Designing a nanobody against a DUF2283 domain-containing protein

The target, a DUF2283 domain-containing protein from Thermoprotei (or one domain of it), has the sequence: MVKRVYYDYESDILYIFLKEGSVEDTIEANEDVFIELGENGEVIGIEIWEASKNILEPISKTIAQKIKESIAVK

The starting binder, a nanobody of 118 residues, has the sequence: QGQLVESGGGLVQPGGSLRLSCADAGDGFSTSRMAWYRQAPGKERELVARILPSGIIRYADFVKGRFTISRDNAKSTLYLQMNSLKPEDTAMYYCARIEITYPILTYWGQGTRVTVSA

Modelled complex:
């Protein structure tokens, strides 16, 4: 079974495998996010650099803020 | 490991400059993501700069224009020109070659030490 999400803690890169295949093109969605395309334009994967900063930290802050807001309104 | 050899580290005074080099004896230099990371004692390894095969470059926020990453595909060598060095830049600096394959393959050098102190 192919893993769908891979994180390399040493480089802090997260990769989401969406489809098996050769990567024919890479486009920059933003500075730290790249989308990899196959020969027919299908999305092979998504590459995210500085994943702890760009994904984990914002998600954690959002969750914490939502919890604080939920408790405070009561 | 053993395919990437960093050099150019050393002791320098604040405000000084160093040029780091990373020779890649392996295949695939020109088609790989190349990057410099650093690790200070007691801290996590952090991205300093990266350069994609397309030539797209990104620097960490702390660089603030002081460093310049470049690559010479003919020599299979990655460079980091470091100017206006600060004591906070003191760390072991690592070269990385990252191949986006299944699975992802990351190759690291042994590192070169940079010390910035009066």
């Amino acid at each position: 079974m192919v893993k769908r999400v891979y994180y390399d803690y040493e480089s802090d890169i997260l990769y989401i495998f969406l489809k098996e295949g050769s990567v024919e093109d890479t486009i920059e969605a933003n500075e730290d996010v790249f989308i990899e395309l196959g020969e027919n334009g299908e999305v092979i994967g998504i590459e995210i650099w500085e994943a702890s900063k760009n994904i984990l930290e914002p998600i954690s802050k959002t969750i914490a803020q939502k919890i604080k807001e939920s408790i405070a309104v009561k | 490991q053993g395919q990437l050899v960093e050099s150019g580290g050393g002791l320098v005074q604040p405000g000084g400059s160093l040029r780091l080099s990373c020779a890649d004896a392996g295949d695939g230099f020109s088609t790989s993501r190349m990057a410099w990371y650093r690790q200070a004692p007691g801290k996590e390894r952090e991205l300093v700069a990266r350069i994609l095969p397309s030539g797209i470059i990104r620097y960490a926020d702390f660089v603030k224009g002081r460093f310049t990453i470049s690559r010479d595909n003919a020599k299979s060598t990655l460079y980091l020109q470091m100017n206006s060095l600060k004591p906070e830049d003191t760390a072991m600096y690592y070269c990385a070659r990252i191949e986006i394959t299944y699975p992802i393959l990351t190759y690291w050098g042994q590192g070169t030490r940079v010390t910035v102190s009066a």

Numbering runs sequentially along each chain, without an antibody scheme. The site lies mostly on the target's strands, where Tyr6, Ile13, Tyr15, Phe17, Phe34 and Trp49 offer hydrophobic surface among many acidic residues. The binder meets it with all three CDR loops and part of its framework. The structures and binding outcomes described here all come from computational prediction, with nothing measured.

1. The first mutant has arginine in place of Thr101, a CDR3 residue that only grazes target Phe17. Predicted affinity after this change stands about level with that of the starting design. The arginine finds no lasting partner, which suggests that its charge goes unused despite the acidic target. Thr101 stays.

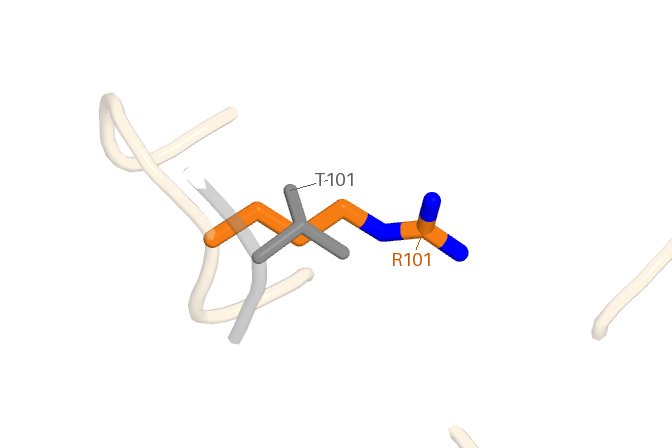
Arginine in place of binder Thr101, with the old side chain gray and the new one orange; target residues, blue in close-ups, are too distant to appear here. In every panel, a dashed line is a polar contact in that particular model; the text follows the consensus of the predictions, so the two can differ.

2. This mutant has lysine in place of Arg50 in CDR2. The arginine hydrogen-bonds to the backbone of target Glu31, forms a salt bridge with target Asp32 and lies against target Phe34 and Trp49. Given lysine, the mutant is expected to roughly equal the starting design in binding. Lysine makes the same contacts, so either long, positive side chain seems able to fill this role, although binder Arg58 trades its salt bridges for one with target Glu28. The change is not kept.

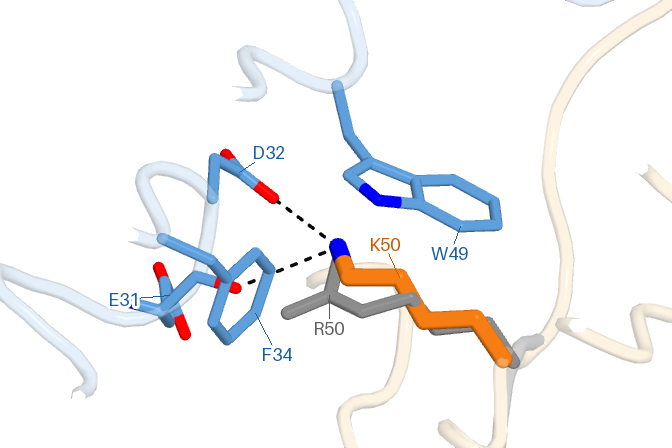
Lysine in place of binder Arg50, with target Glu31, Asp32, Phe34 and Trp49.

3. Three changes come together: serine in place of Arg33 in CDR1, and leucine in place of Arg50 and asparagine in place of Arg58 in CDR2. All three arginines form salt bridges, the first with target Glu36 and Glu47, the second with target Asp32, and the third with target Glu31, Asp32 and Glu50. This set, compared with the starting design, is predicted to roughly preserve affinity. Ser33 and Leu50 still touch target Trp49, Leu50 also meets target Phe34, and Asn58 hydrogen-bonds to the backbone of target Glu31. Perhaps the lost bridges barely repay the cost of stripping water from their charges. The starting design stays.

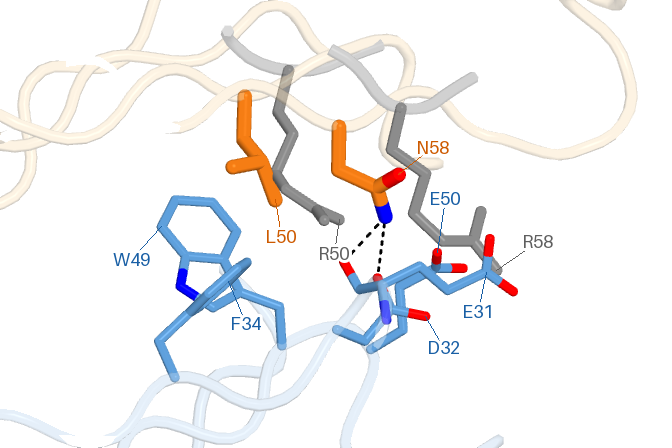
Leucine in place of binder Arg50 and asparagine in place of Arg58, with target Glu31, Asp32, Phe34, Trp49 and Glu50.

4. In CDR3, proline goes in place of Tyr102, which touches target Phe17, and leucine in place of Ile104, which touches target Tyr6 and Tyr15. If this pair is tested, it is predicted to come out ahead of the starting design. Pro102 rests on both Tyr6 and Phe17 of the target, while Leu104 meets target Tyr6, Asp8 and Ile13. A stiffer loop with a closer hydrophobic fit may explain the gain, though neither change can be credited alone. Both are carried forward.

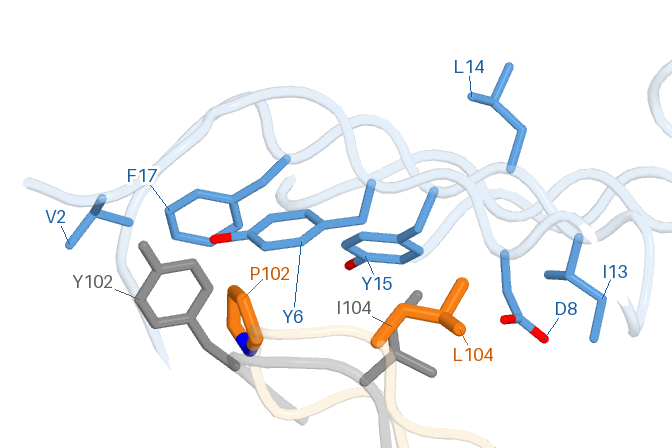
Proline in place of binder Tyr102 and leucine in place of Ile104, with target Tyr6, Asp8, Ile13, Tyr15 and Phe17.

5. Next comes tyrosine in place of Arg50, which contacts target Glu31, Asp32, Phe34 and Trp49. Modelled affinity after this change stands above that of the best design so far. Tyr50 hydrogen-bonds to target Asp32 and lies against target Phe34 and Trp49. Its ring probably suits these aromatic neighbors better than a flexible charged chain does, while its hydroxyl still gives the acid a partner. Tyr50 is kept.

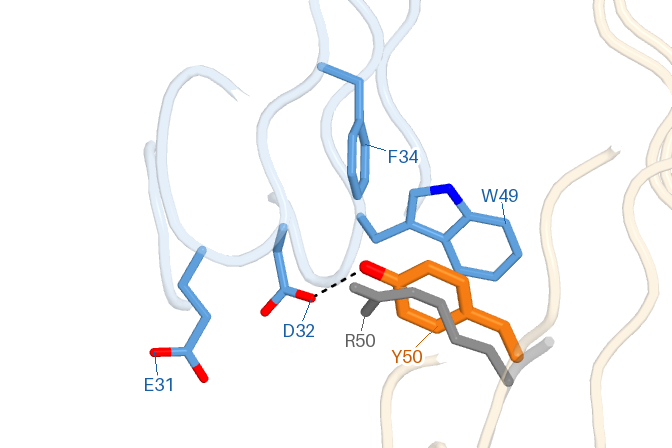
Tyrosine in place of binder Arg50, with target Glu31, Asp32, Phe34 and Trp49.

6. This mutant has glycine in place of Arg33 and valine in place of both Pro102 and Leu104. The arginine contacts target Glu36, Glu47 and Trp49, and the CDR3 pair covers target Tyr6, Asp8, Ile13 and Phe17. Given these changes, the mutant is expected to fall short of the best design so far in binding. Gly33 has no stable contact, Val102 keeps proline's partners, and Val104 trades target Tyr6 and Ile13 for Tyr15. Lost salt bridges and altered packing could both contribute, and the changes are dropped.

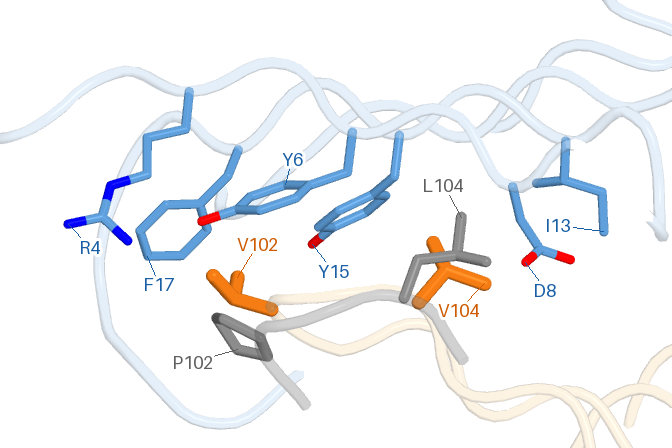
Valine in place of binder Pro102 and Leu104, with target Tyr6, Asp8, Ile13, Tyr15 and Phe17.

7. Here asparagine goes in place of Ser54 in CDR2, with glycine in place of Thr101 and valine in place of Thr106 in CDR3. Ser54 brushes target Thr26, Thr101 has no steady partner, and Thr106 hydrogen-bonds to target Asp8 and Ser11. The set, compared with the best design so far, is predicted to enhance affinity. Asn54 gains a hydrogen bond to the backbone of target Thr26, Gly101 grazes target Tyr15, and Val106 sits against target Asp8 and Ser11 without hydrogen bonds. The new bond or a freer loop may help, but their shares cannot be separated. All three changes are carried forward.

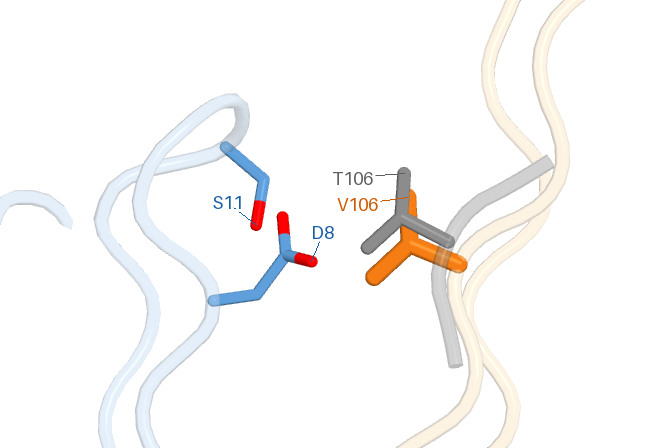
Valine in place of binder Thr106, with target Asp8 and Ser11.

8. Lysine goes in place of Tyr50, which contacts target Asp32, Phe34 and Trp49, and glycine in place of Asn54, which bonds to target Thr26. If tested, this pair is expected to finish behind the best design so far. Lys50 repeats its contacts from mutant 2, and Gly54 loses hold of the target. Since lysine only matches arginine, which tyrosine beats, the missing ring likely matters, perhaps along with the missing backbone bond. Neither change is kept.

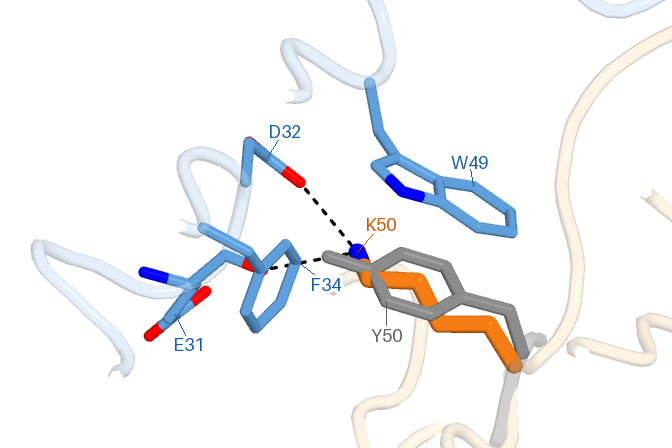
Lysine in place of binder Tyr50, with target Glu31, Asp32, Phe34 and Trp49.

9. This mutant has histidine in place of Tyr50, serine in place of Arg58 and tyrosine in place of Pro103 in CDR3. Tyr50 bonds to target Asp32, Arg58 now simply rests on target Glu31, and Pro103 touches target Tyr6. Computed affinity after these changes stands below that of the best design so far. His50 keeps the aromatic contacts but loses the hydrogen bond, and Ser58 bonds to the backbone of target Glu31. Tyr103 touches target Tyr6, which binder Pro102 no longer does. Histidine's shorter reach is one possible cause, and the set is discarded.

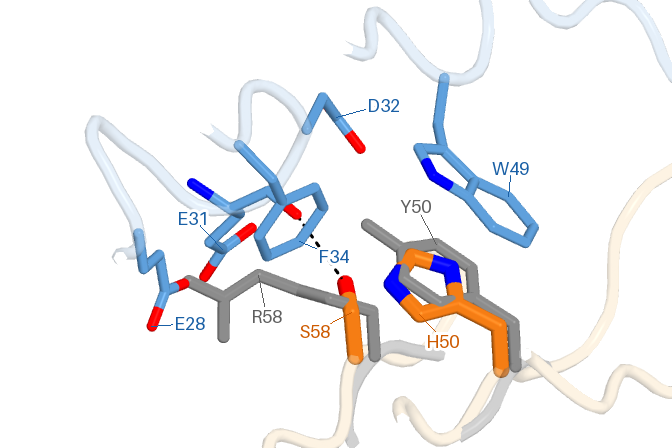
Histidine in place of binder Tyr50 and serine in place of Arg58, with target Glu28, Glu31, Asp32, Phe34 and Trp49.

10. Leucine goes in place of Arg33, and methionine in place of both Asn54 and Pro103. The arginine pairs with target Glu36 and Glu47, the asparagine bonds to target Thr26, and the proline touches target Tyr6. Given these changes, the mutant is expected to fall far short of the best design so far in binding. No reliable bound arrangement emerges, so contacts cannot explain the result, though nonpolar side chains could not supply the former polar bonds. The changes are dropped.

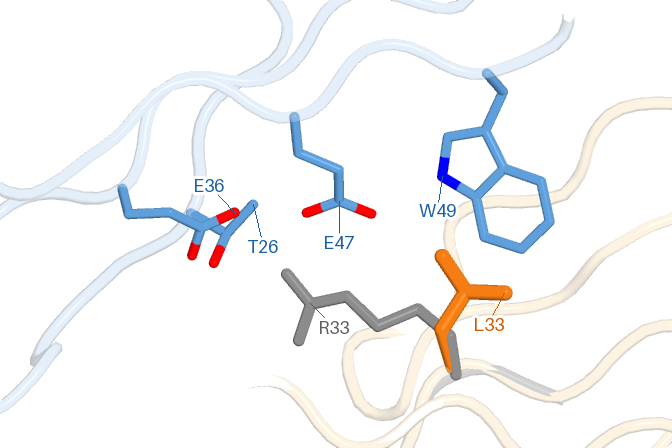
Leucine in place of binder Arg33, with the mutant laid onto the earlier design's pose beside target Thr26, Glu36, Glu47 and Trp49.

11. This mutant has histidine in place of Arg33, alanine in place of Ile56 in CDR2 and asparagine in place of Ile100 in CDR3. Arg33 bridges target Glu36 and Glu47, Ile56 touches target Phe34, and Ile100 lies on target Tyr15 and Glu47. The set, compared with the best design so far, is predicted to reduce affinity sharply. His33 hydrogen-bonds to target Glu47 and meets target Phe34 and Trp49, Ala56 has no steady contact, and Asn100 shifts to target Glu36. Losing hydrophobic cover and salt bridges together probably outweighs the new contacts. None is kept.

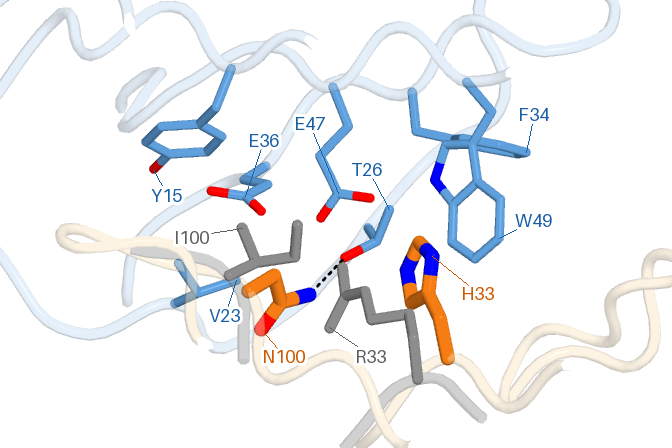
Histidine in place of binder Arg33 and asparagine in place of Ile100, with target Tyr15, Phe34, Glu36, Glu47 and Trp49.

12. Alanine goes in place of Arg33, arginine in place of Tyr50 and asparagine in place of Arg58. Between them, the old residues touch target Glu31, Asp32, Phe34, Glu36, Glu47 and Trp49. If tested, this mutant is predicted to come out behind the best design so far. Ala33 touches only target Trp49, Arg50 resumes its original contacts, and Asn58 hydrogen-bonds to target Glu28. Undoing the favorable tyrosine change may be enough to explain the decline, so alanine's part is uncertain. The set is dropped.

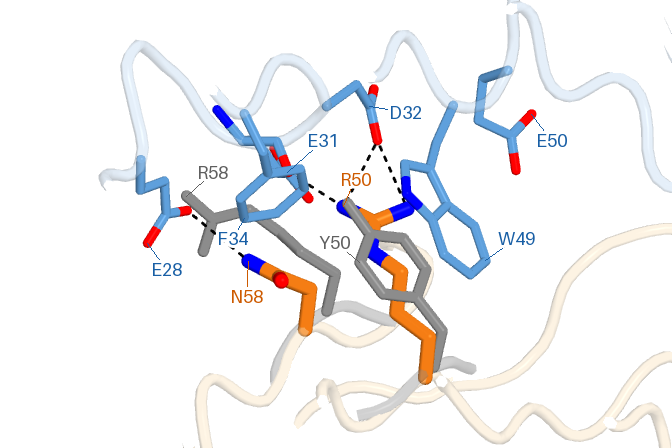
Arginine in place of binder Tyr50 and asparagine in place of Arg58, with target Glu28, Glu31, Asp32, Phe34, Trp49 and Glu50.

13. Here leucine goes in place of Ala35 in CDR1, histidine in place of Arg58 and leucine in place of Pro102. The alanine sits against target Trp49, the arginine against target Glu31, and the proline against target Tyr6 and Phe17. Predicted affinity after these changes stands far below that of the best design so far. The binder cannot be placed with confidence, so crowding of target Trp49 by the larger Leu35 is only a guess. Nothing is carried forward.

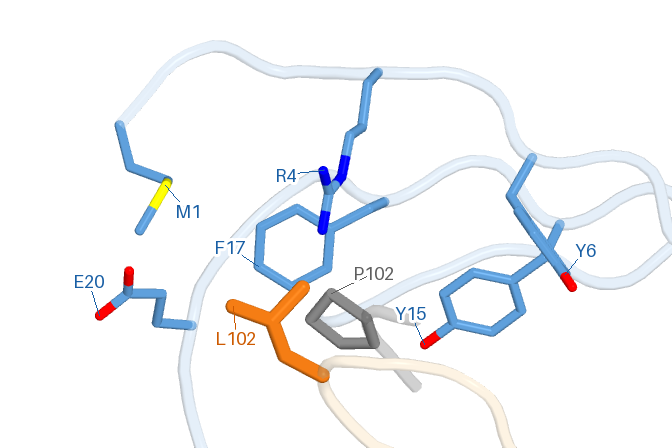
Leucine in place of binder Pro102, with target Arg4, Tyr6, Tyr15 and Phe17.

14. This mutant has only tyrosine in place of Pro103, which touches target Tyr6. Given this change, it is expected to roughly equal the best design so far in binding. Tyr103 keeps that contact, while binder Pro102 loses it and binder Leu104 gains target Asp8. The tolerance suggests that the decline in mutant 9 owes more to its other changes. Pro103 stays.

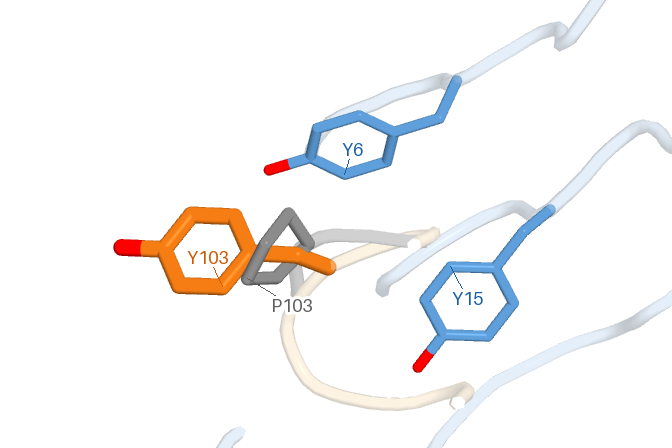
Tyrosine in place of binder Pro103, with target Tyr6 and Tyr15.

15. Arginine goes in place of Tyr50, asparagine in place of Arg58 and glycine in place of Pro102. The old CDR2 pair touches target Glu31, Asp32, Phe34 and Trp49, and the proline touches target Tyr6 and Phe17. The set, compared with the best design so far, is predicted to reduce affinity. Arg50 regains its original contacts and Asn58 rests on target Glu31, but Gly102 only skims target Tyr6, Tyr15 and Phe17. Losing the tyrosine and proline rings plausibly loosens both aromatic patches. The changes are discarded.

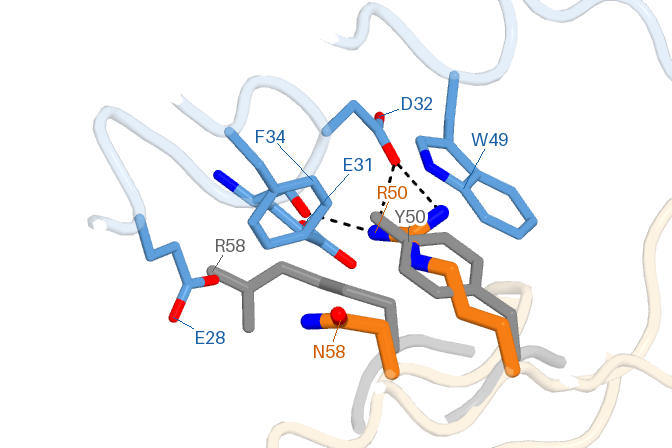
Arginine in place of binder Tyr50 and asparagine in place of Arg58, with target Glu28, Glu31, Asp32, Phe34 and Trp49.

16. Isoleucine goes in place of Tyr50, which contacts target Asp32, Phe34 and Trp49, and methionine in place of Leu104, which contacts target Tyr6 and Ile13. If tested, this pair is expected to come out far behind the best design so far. Ile50 retains only target Trp49, whereas Met104 keeps leucine's partners and adds target Tyr7 and Asp8. The losses at binder position 50 look the likelier cause, though methionine may contribute. Neither change is kept.

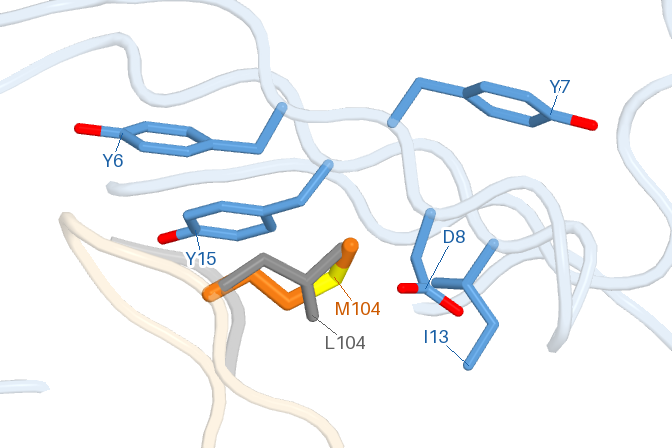
Methionine in place of binder Leu104, with target Tyr6, Tyr7, Asp8, Ile13 and Tyr15.

The best design overall is mutant 7: QGQLVESGGGLVQPGGSLRLSCADAGDGFSTSRMAWYRQAPGKERELVAYILPNGIIRYADFVKGRFTISRDNAKSTLYLQMNSLKPEDTAMYYCARIEIGPPLLVYWGQGTRVTVSA

It differs from the start by Tyr50, Asn54, Gly101, Pro102, Leu104 and Val106. It is predicted to bind far better than the starting design, with moderate confidence in the modelled interface.

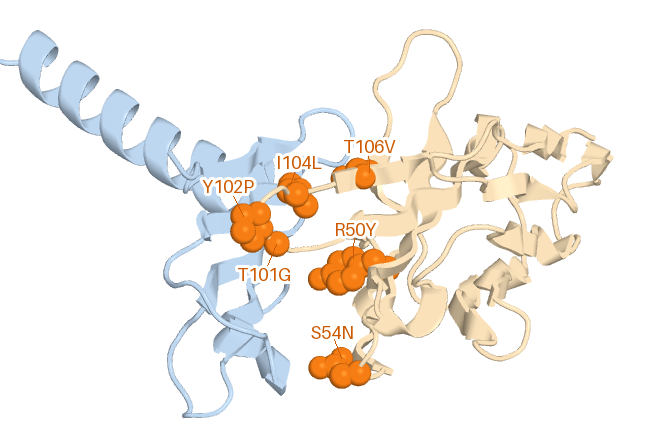
The whole final complex, with the target pale blue, the binder pale orange and the side chains that differ from the start as orange spheres.

The predictions favor a binder that covers the target's aromatic residues while offering polar partners to the acids beside them. The clearest preference is tyrosine at binder position 50, with its ring against target Phe34 and Trp49 and its hydroxyl at target Asp32. Binder Ala35, Leu47, Leu52, Ile56 and Ile98 add nonpolar cover around the same rings. In CDR3, Pro102 and Leu104 are favored as a pair over target Tyr6, Ile13 and Phe17, with binder Ile100 on target Tyr15. Binder Asn54, which bonds to the target backbone, is favored as part of a set with Gly101 and Val106, while position 103 accepts proline or tyrosine.

Positive charge alone earns no clear predicted reward. Binder Arg33, paired with target Glu36 and Glu47, is a sensible residue to retain, although one mutant loses it and two other arginines at no evident cost. The predictions disfavor combinations that remove the binder's Tyr50, shrink Ile56 while making Ile100 polar, enlarge Ala35 and Pro102, or put hydrophobic chains at both 33 and 54. Each warning comes from several changes made together, so it applies most firmly to the whole combination.